# Substitutions in a minibinder against a Cyanophyceae toxin

The target was a toxin from Cyanophyceae.

Target sequence: MSWYRISTQAMQDLENIWNYVAEYSPQAADNLFDKLREKFPKVAKFPQMGQQRFNLAPSLRSFPVGSYLIFYRPIDQGIEIVRILRGTQNIEQIFGEVEDTEQES

Starting binder sequence: NKTVERLRLFARIALDPKADKEDFHELFVQAGEEIAAQDPSKAEKAKAAAEYFKKIFGRGVMPTKEELAKLDRMIEALQ

Here is the predicted structure of the unmutated complex.
Amino acid sequence: MSWYRISTQAMQDLENIWNYVAEYSPQAADNLFDKLREKFPKVAKFPQMGQQRFNLAPSLRSFPVGSYLIFYRPIDQGIEIVRILRGTQNIEQIFGEVEDTEQES
Amino acid sequence: NKTVERLRLFARIALDPKADKEDFHELFVQAGEEIAAQDPSKAEKAKAAAEYFKKIFGRGVMPTKEELAKLDRMIEALQ
Repeated sequence: MSWYRISTQAMQDLENIWNYVAEYSPQAADNLFDKLREKFPKVAKFPQMGQQRFNLAPSLRSFPVGSYLIFYRPIDQGIEIVRILRGTQNIEQIFGEVEDTEQES
Repeated sequence: NKTVERLRLFARIALDPKADKEDFHELFVQAGEEIAAQDPSKAEKAKAAAEYFKKIFGRGVMPTKEELAKLDRMIEALQ
């Protein structure tokens, strides 16, 4: 059985995305949130389906949902959702700020 | 109320049986503390909602429809 864990930062990313879109439309924010979270168990089932992002962090992969990218890494029995970012954000800078984070292979 | 909406988002993810929910109780407590800081009269209600969340999601089985409805009412009372 495959599982997913959502990191504290990824939960914060989800909340920030919801709040940002909700200023425009609470209904659109709910729809986007559901669209994102529906992918978590699907990616957990096939952890290697996302694009490799090993230049950003070890074992890191990404999966696109609309204008957003779900960043995750495979773990024992599933995945950990690491970040959820817009594709237009400065992704290399964001991961560079946390490059000192300990890595696991 | 943005903090109350955050509690609803946590609850929606918690219903996914594939989600690891181990840290969700602490996240629920933190959101409750934010609500209490904004309105101290809601502190006991926020604490009760966090404890009820832990109770119904911490047993290894999915909450019943009645338990989920009760949690939803507890969250609504925080608005």

Every structure and effect on binding described here is a computed prediction, presumably a reasonable guess, and none was measured.

1. F10V+A19F was predicted to weaken binding greatly relative to the starting design, which remained the parent sequence. Binder Phe10 had rested on target Met11, and binder Ala19, in the loop between the first two helices, on target Tyr4. The candidate had no reliable placement on the target. A phenyl ring may have crowded the loop, though neither substitution was tested alone.

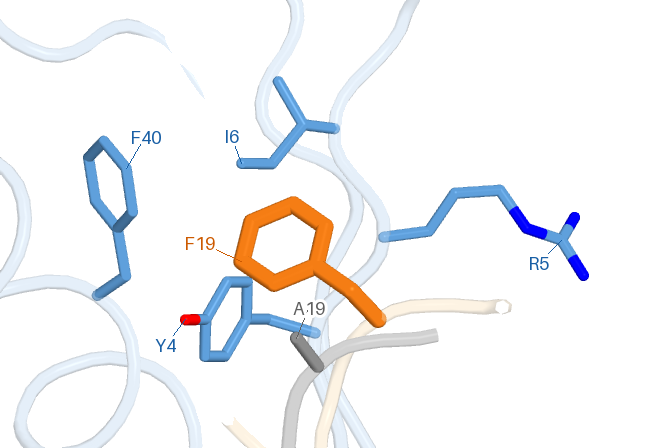
A19F beside target Tyr4, Arg5, Ile6 and Phe40, with the old side chain gray, the new one orange and target residues blue. Only one of the repeated predictions is pictured each time, with dashes for its possible hydrogen bonds; the discussion ignores those that don't recur across predictions.

2. E5D+D20F+F24I left predicted binding about the same and was not kept. Binder Asp5 still met target Trp18. Binder Phe20 gave up a salt bridge to target Arg5, but lay against Arg5 and Trp3 and preserved the backbone hydrogen bond to Tyr4. Target Met11 lost binder residue 24 and gained binder Leu27, so the exchanges may have balanced.

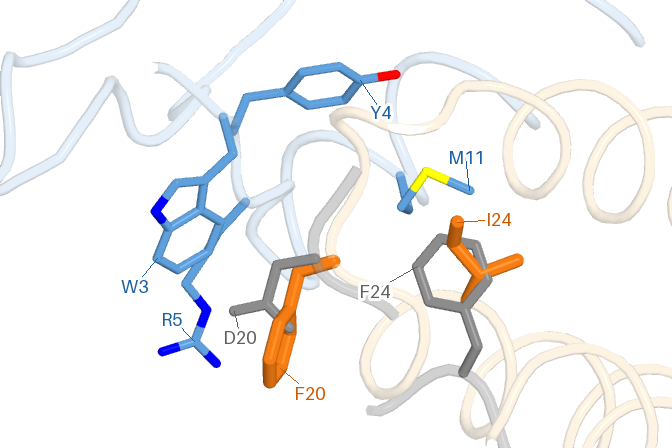
D20F and F24I with target Trp3, Tyr4, Arg5 and Met11.

3. With I13R+F24D, predicted binding was far weaker, and no dependable complex emerged. In the parent sequence, Ile13 on the first helix sat among target Ile6, Met11 and Phe33, while Phe24 on the second touched Met11. Charged groups probably suited this nonpolar patch poorly, since burying them strips away their water.

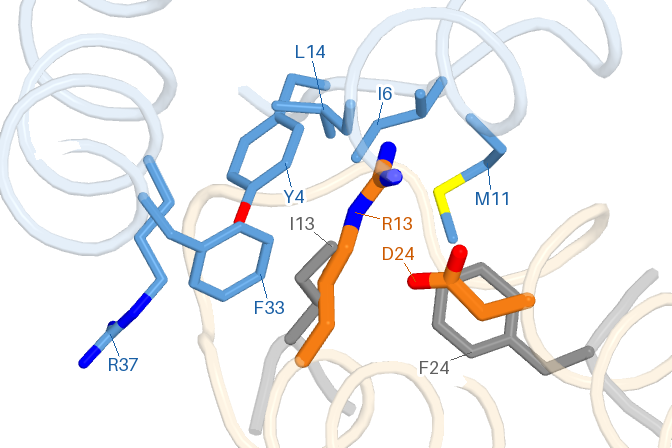
I13R and F24D near target Ile6, Met11, Phe33 and Arg37.

4. R6M+D16N was predicted to weaken binding sharply, leaving the binder's position uncertain. Binder Arg6 had formed a salt bridge with target Glu15, and Asp16 in the binder's loop a hydrogen bond with target Tyr4. Methionine cannot form that bridge, and asparagine generally accepts hydrogen bonds less strongly, so either lost charge could have mattered.

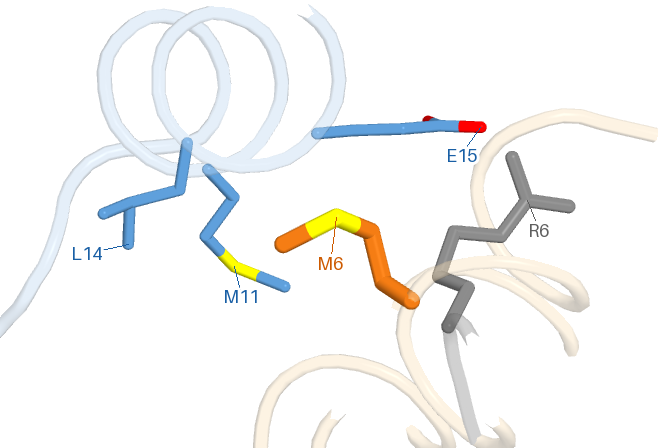
R6M beside target Met11, Leu14 and Glu15.

5. R6K+I13V brought a large drop in predicted binding, with no trustworthy arrangement of the chains. Both substitutions preserved chemical class. Lysine may have paired differently with target Glu15, or the shorter valine may have underfilled the space between target Ile6, Met11 and Phe33.

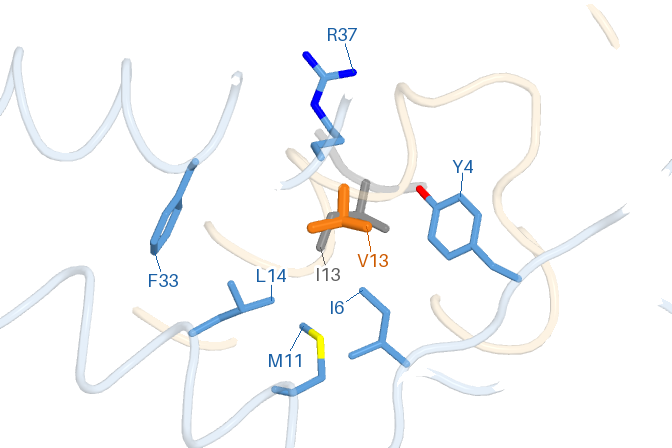
I13V among target Ile6, Met11, Leu14 and Phe33.

6. R12M+K18I was expected to weaken binding severely. Binder Arg12 had paired with target Asp30 and Asp34 and leaned on Phe33, while binder Lys18 lay against target Tyr4 and Pro41. The new contacts could not be established, but leaving two acids without their positive partner was a plausible cost.

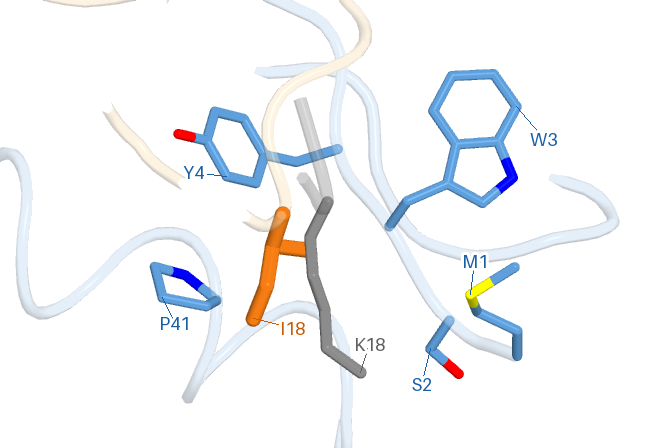
K18I near target Ser2, Trp3, Tyr4 and Pro41.

7. For K2H+D16K, the prediction was much weaker binding and no settled complex. Binder Lys2 had only grazed target Asn19 and Glu23, whereas binder Asp16 had hydrogen-bonded to target Tyr4. Replacing that short acceptor with a long, positive donor may have disturbed the loop, although His2 could also have contributed.

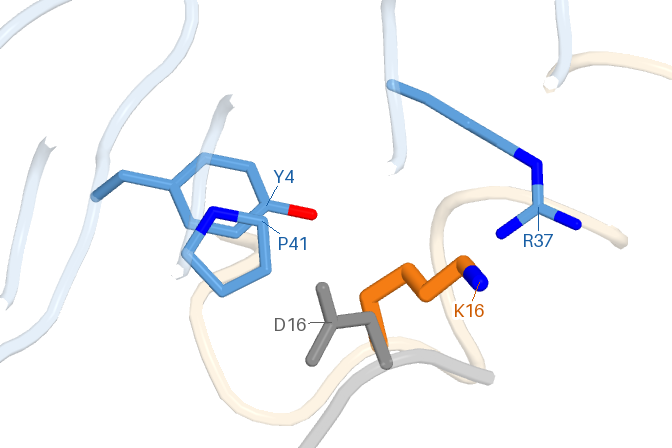
D16K with target Tyr4, Arg37 and Pro41.

8. I13L+D16E+K18N was predicted to weaken binding greatly, and the candidate could not be placed reliably. It moved the branch point of the side chain facing target Ile6, Met11 and Phe33, lengthened the acid at target Tyr4, and shortened the residue beside target Pro41. Any of these might have spoiled a close fit.

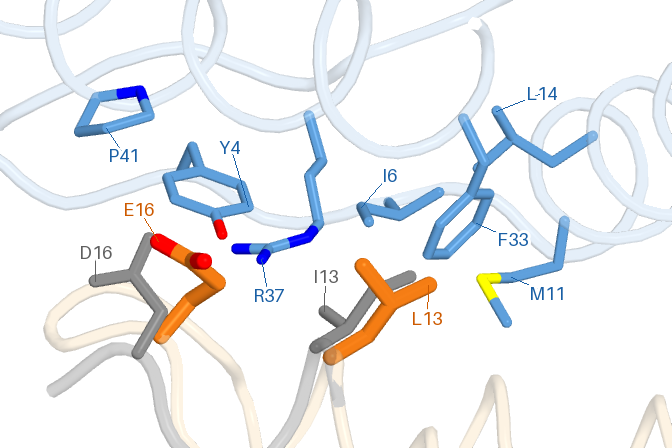
I13L and D16E near target Tyr4, Ile6, Met11 and Phe33.

9. R12S+A19K lowered predicted binding steeply, giving no credible bound structure. Serine could not reproduce binder Arg12's salt bridges to target Asp30 and Asp34, and lysine added bulk and charge where binder Ala19 had met target Tyr4. Both were plausible causes.

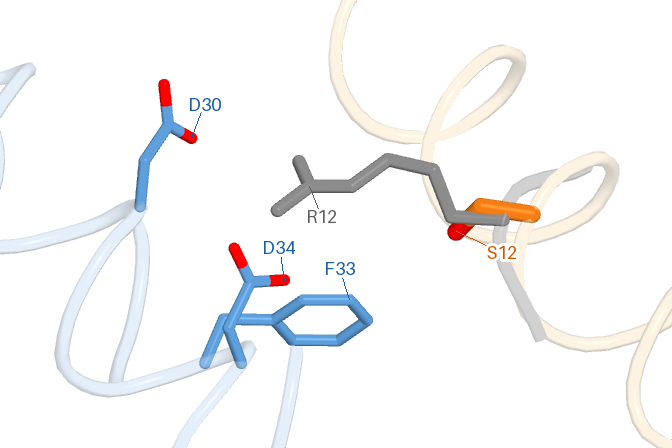
R12S beside target Asp30, Phe33 and Asp34.

10. K2P+K18N was predicted to weaken binding by a wide margin, with the binder's placement unresolved. The old contacts explained little: binder Lys2 was peripheral, and binder Lys18, though resting on target Tyr4 and Pro41, made its hydrogen bond to Tyr4 through backbone atoms that asparagine shares.

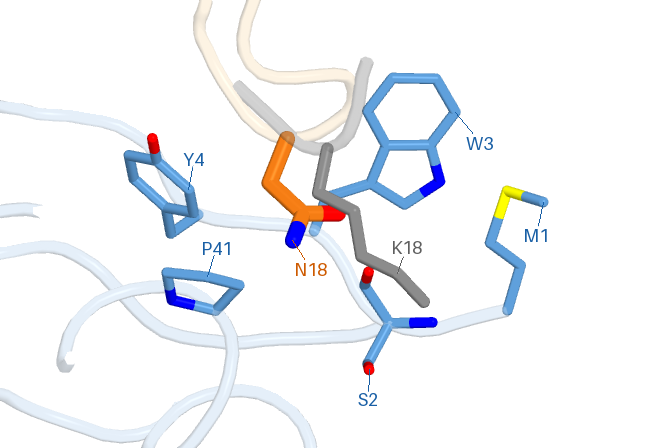
K18N with target Ser2, Trp3, Tyr4 and Pro41.

11. K2P+F10A+D23N was predicted to strengthen binding greatly, and this candidate replaced the starting design as the parent sequence. On the binder's second helix, Asp23 had made no lasting contact, but Asn23 lay against target Arg5 and hydrogen-bonded to the backbone of target Ile6. An amide can donate a hydrogen bond where a carboxylate cannot, which may have helped along this strand. Binder Pro2 stayed clear of the target. Binder Ala10 still touched target Met11, now joined by binder Arg6, so removing the ring perhaps let the first helix settle differently. Binder Ile13 exchanged target Ile6 for Arg37, and the backbone of binder Arg12 gained a hydrogen bond to that same arginine. No single substitution could be credited.

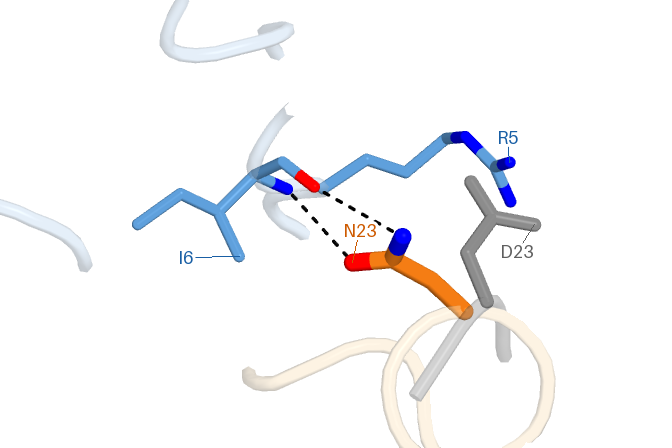
D23N beside target Arg5 and Ile6.

12. R6V+D20L+L27D made predicted binding far weaker than for the new parent sequence, and yielded no dependable complex. It removed the charges that paired with target Glu15 and Arg5, and put an acid where binder Leu27 had rested on target Thr8. Lost charge pairing and poorer packing may have added up.

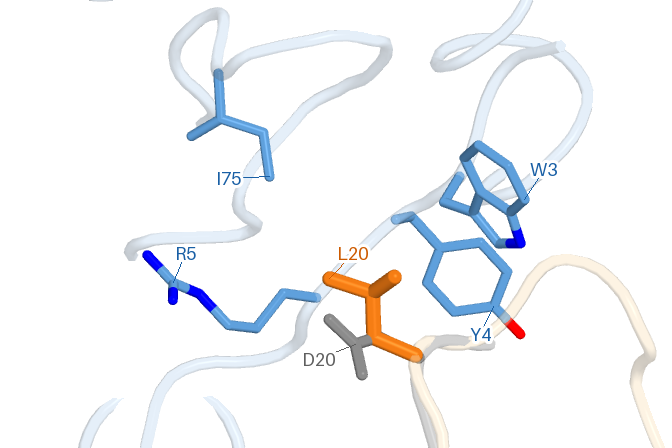
D20L near target Trp3, Tyr4, Arg5 and Ile75.

13. R6K+D20T+Q30N was predicted to weaken binding sharply. Binder Lys6 retained the salt bridge to target Glu15 and added a hydrogen bond to Gln12. Binder Thr20 kept the backbone bond to target Tyr4 but traded Arg5 for Trp3, and binder Asn30 lost the hydrogen bond that the longer Gln30 had made to target Thr8. Contacts with target Arg37, Phe40 and Pro41 also fell away, while one with Ile6 returned. Because candidate 2 had tolerated losing the Arg5 salt bridge, the combined losses seemed a likelier cause than that bridge alone.

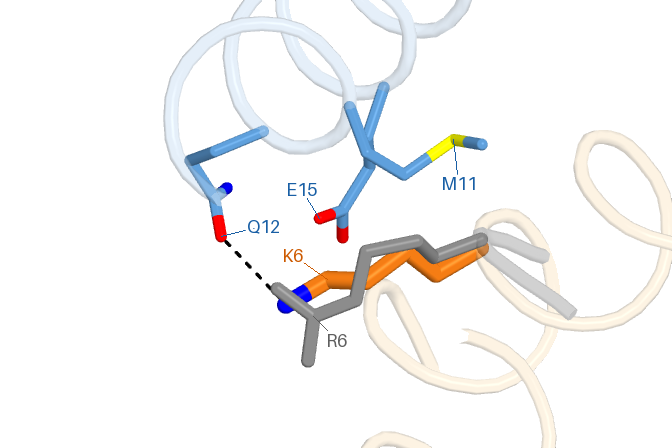
R6K with target Met11, Gln12 and Glu15.

14. Under L9P+D20L, predicted binding fell drastically and no reliable placement remained. Binder Leu9 had nestled against target Glu15, Trp18 and Phe33. Proline probably distorted the middle of the first helix as well as reducing that packing, while binder Leu20 could not form a salt bridge with target Arg5.

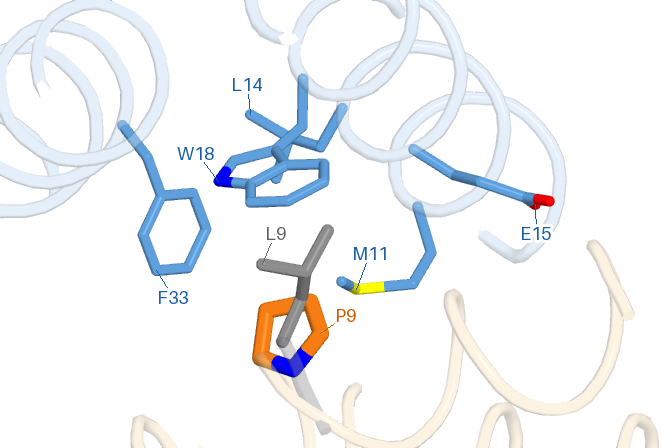
L9P among target Leu14, Glu15, Trp18 and Phe33.

15. N1S+K18N+G32L had no appreciable effect on predicted binding, and the parent sequence stood. Binder positions 1 and 32 lacked steady target contacts before and after. Binder Asn18 preserved the contacts with target Tyr4 and Pro41 and added a hydrogen bond to the Ser2 backbone, amid small exchanges elsewhere. K2P and K18N thus coexisted here, suggesting that their effect in candidate 10 depended on the surrounding sequence.

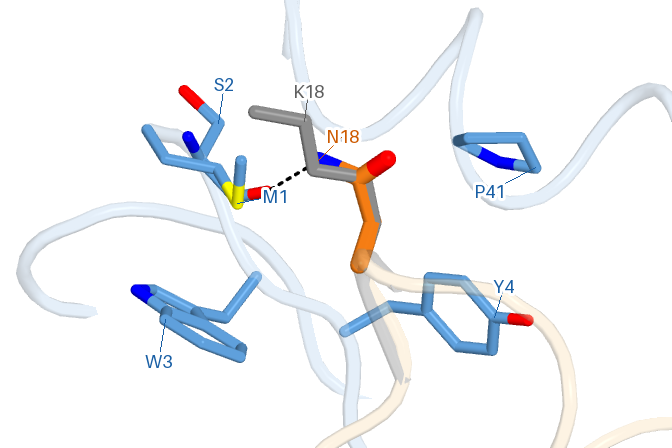
K18N beside target Met1, Ser2, Trp3, Tyr4 and Pro41.

16. L9G+D16W was predicted to weaken binding severely, without a convincing complex. Glycine removed the side chain that had covered target Trp18 and Phe33 and may have loosened the helix. Tryptophan was perhaps too large for the place binder Asp16 had occupied against target Tyr4 and Pro41.

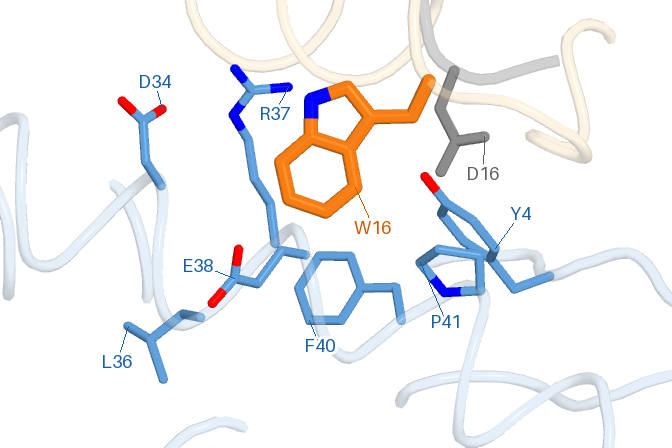
D16W near target Tyr4, Arg37, Phe40 and Pro41.

17. F24L+A37E was predicted to strengthen binding, and both substitutions were kept. Binder Phe24 had rested on target Ile6 in the parent sequence, whereas Leu24 only brushed it; binder position 37 had no lasting contact either way. Elsewhere, binder Ile13 regained target Ile6, binder Leu9 exchanged target Glu15 for Leu14, and the backbone of binder Pro2 hydrogen-bonded to target Asn19. Binder Arg12 lost both its backbone bond to target Arg37 and its closeness to that like charge. The smaller leucine may have allowed this repacking, but its effect was not separated from that of A37E.

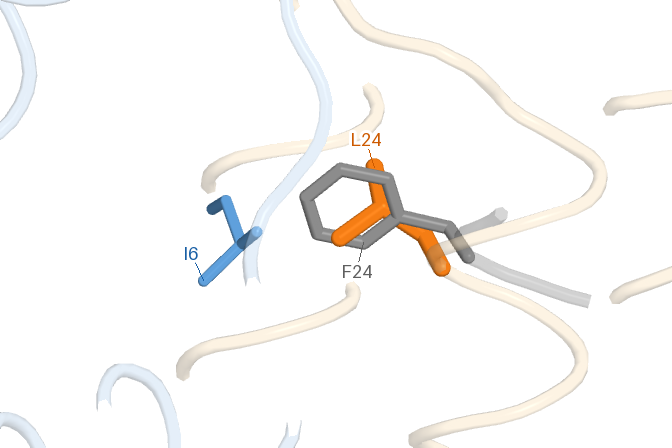
F24L beside target Ile6.

Candidate 17 ranked highest overall. It carried K2P+F10A+D23N+F24L+A37E and was predicted to bind far more strongly than the starting design, with a confidently modelled interface.

Final binder sequence: NPTVERLRLAARIALDPKADKENLHELFVQAGEEIAEQDPSKAEKAKAAAEYFKKIFGRGVMPTKEELAKLDRMIEALQ

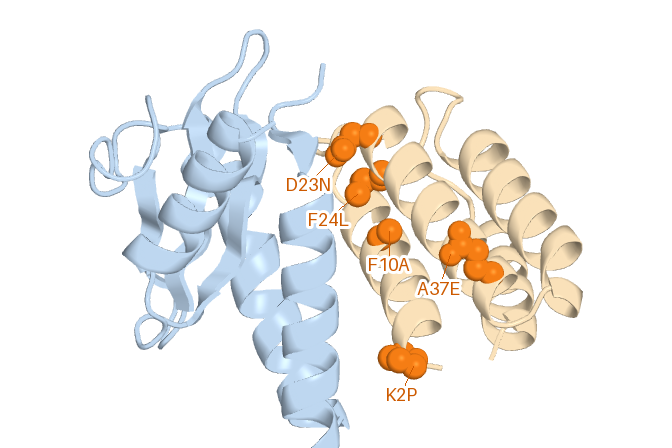
The whole final complex, with the target pale blue, the binder pale orange and side chains that differ from the start as orange spheres.

The predictions favored nonpolar packing flanked by matched charges. On the binder's first helix, Leu9 covered target Leu14, Trp18 and Phe33, and Ile13 fitted among target Tyr4, Ile6, Met11 and Phe33. Beside them, binder Arg6 paired with target Glu15, and binder Arg12 with target Asp30 and Asp34.

Along the target's N-terminal strand, the favored binder had a short acid at 16 and a small residue at 19 against target Tyr4. Binder positions 18 and 20 bonded to that tyrosine through their backbones and tolerated other side chains in some combinations. The second helix supplied amides at 23 and 30, for hydrogen bonds to the target's Ile6 backbone and Thr8, with nonpolar Leu27 between them. Binder positions 10 and 24 did not need aromatic rings.

The predictions argued against charges facing the nonpolar patch, proline or glycine at binder position 9, and bulky residues at 16 or 19. Every candidate that altered binder Arg6, Leu9, Arg12, Ile13, Asp16 or Ala19, even conservatively, was predicted to bind far more weakly. Those substitutions always came with others, so the case for preserving the group was stronger than the case for any one member.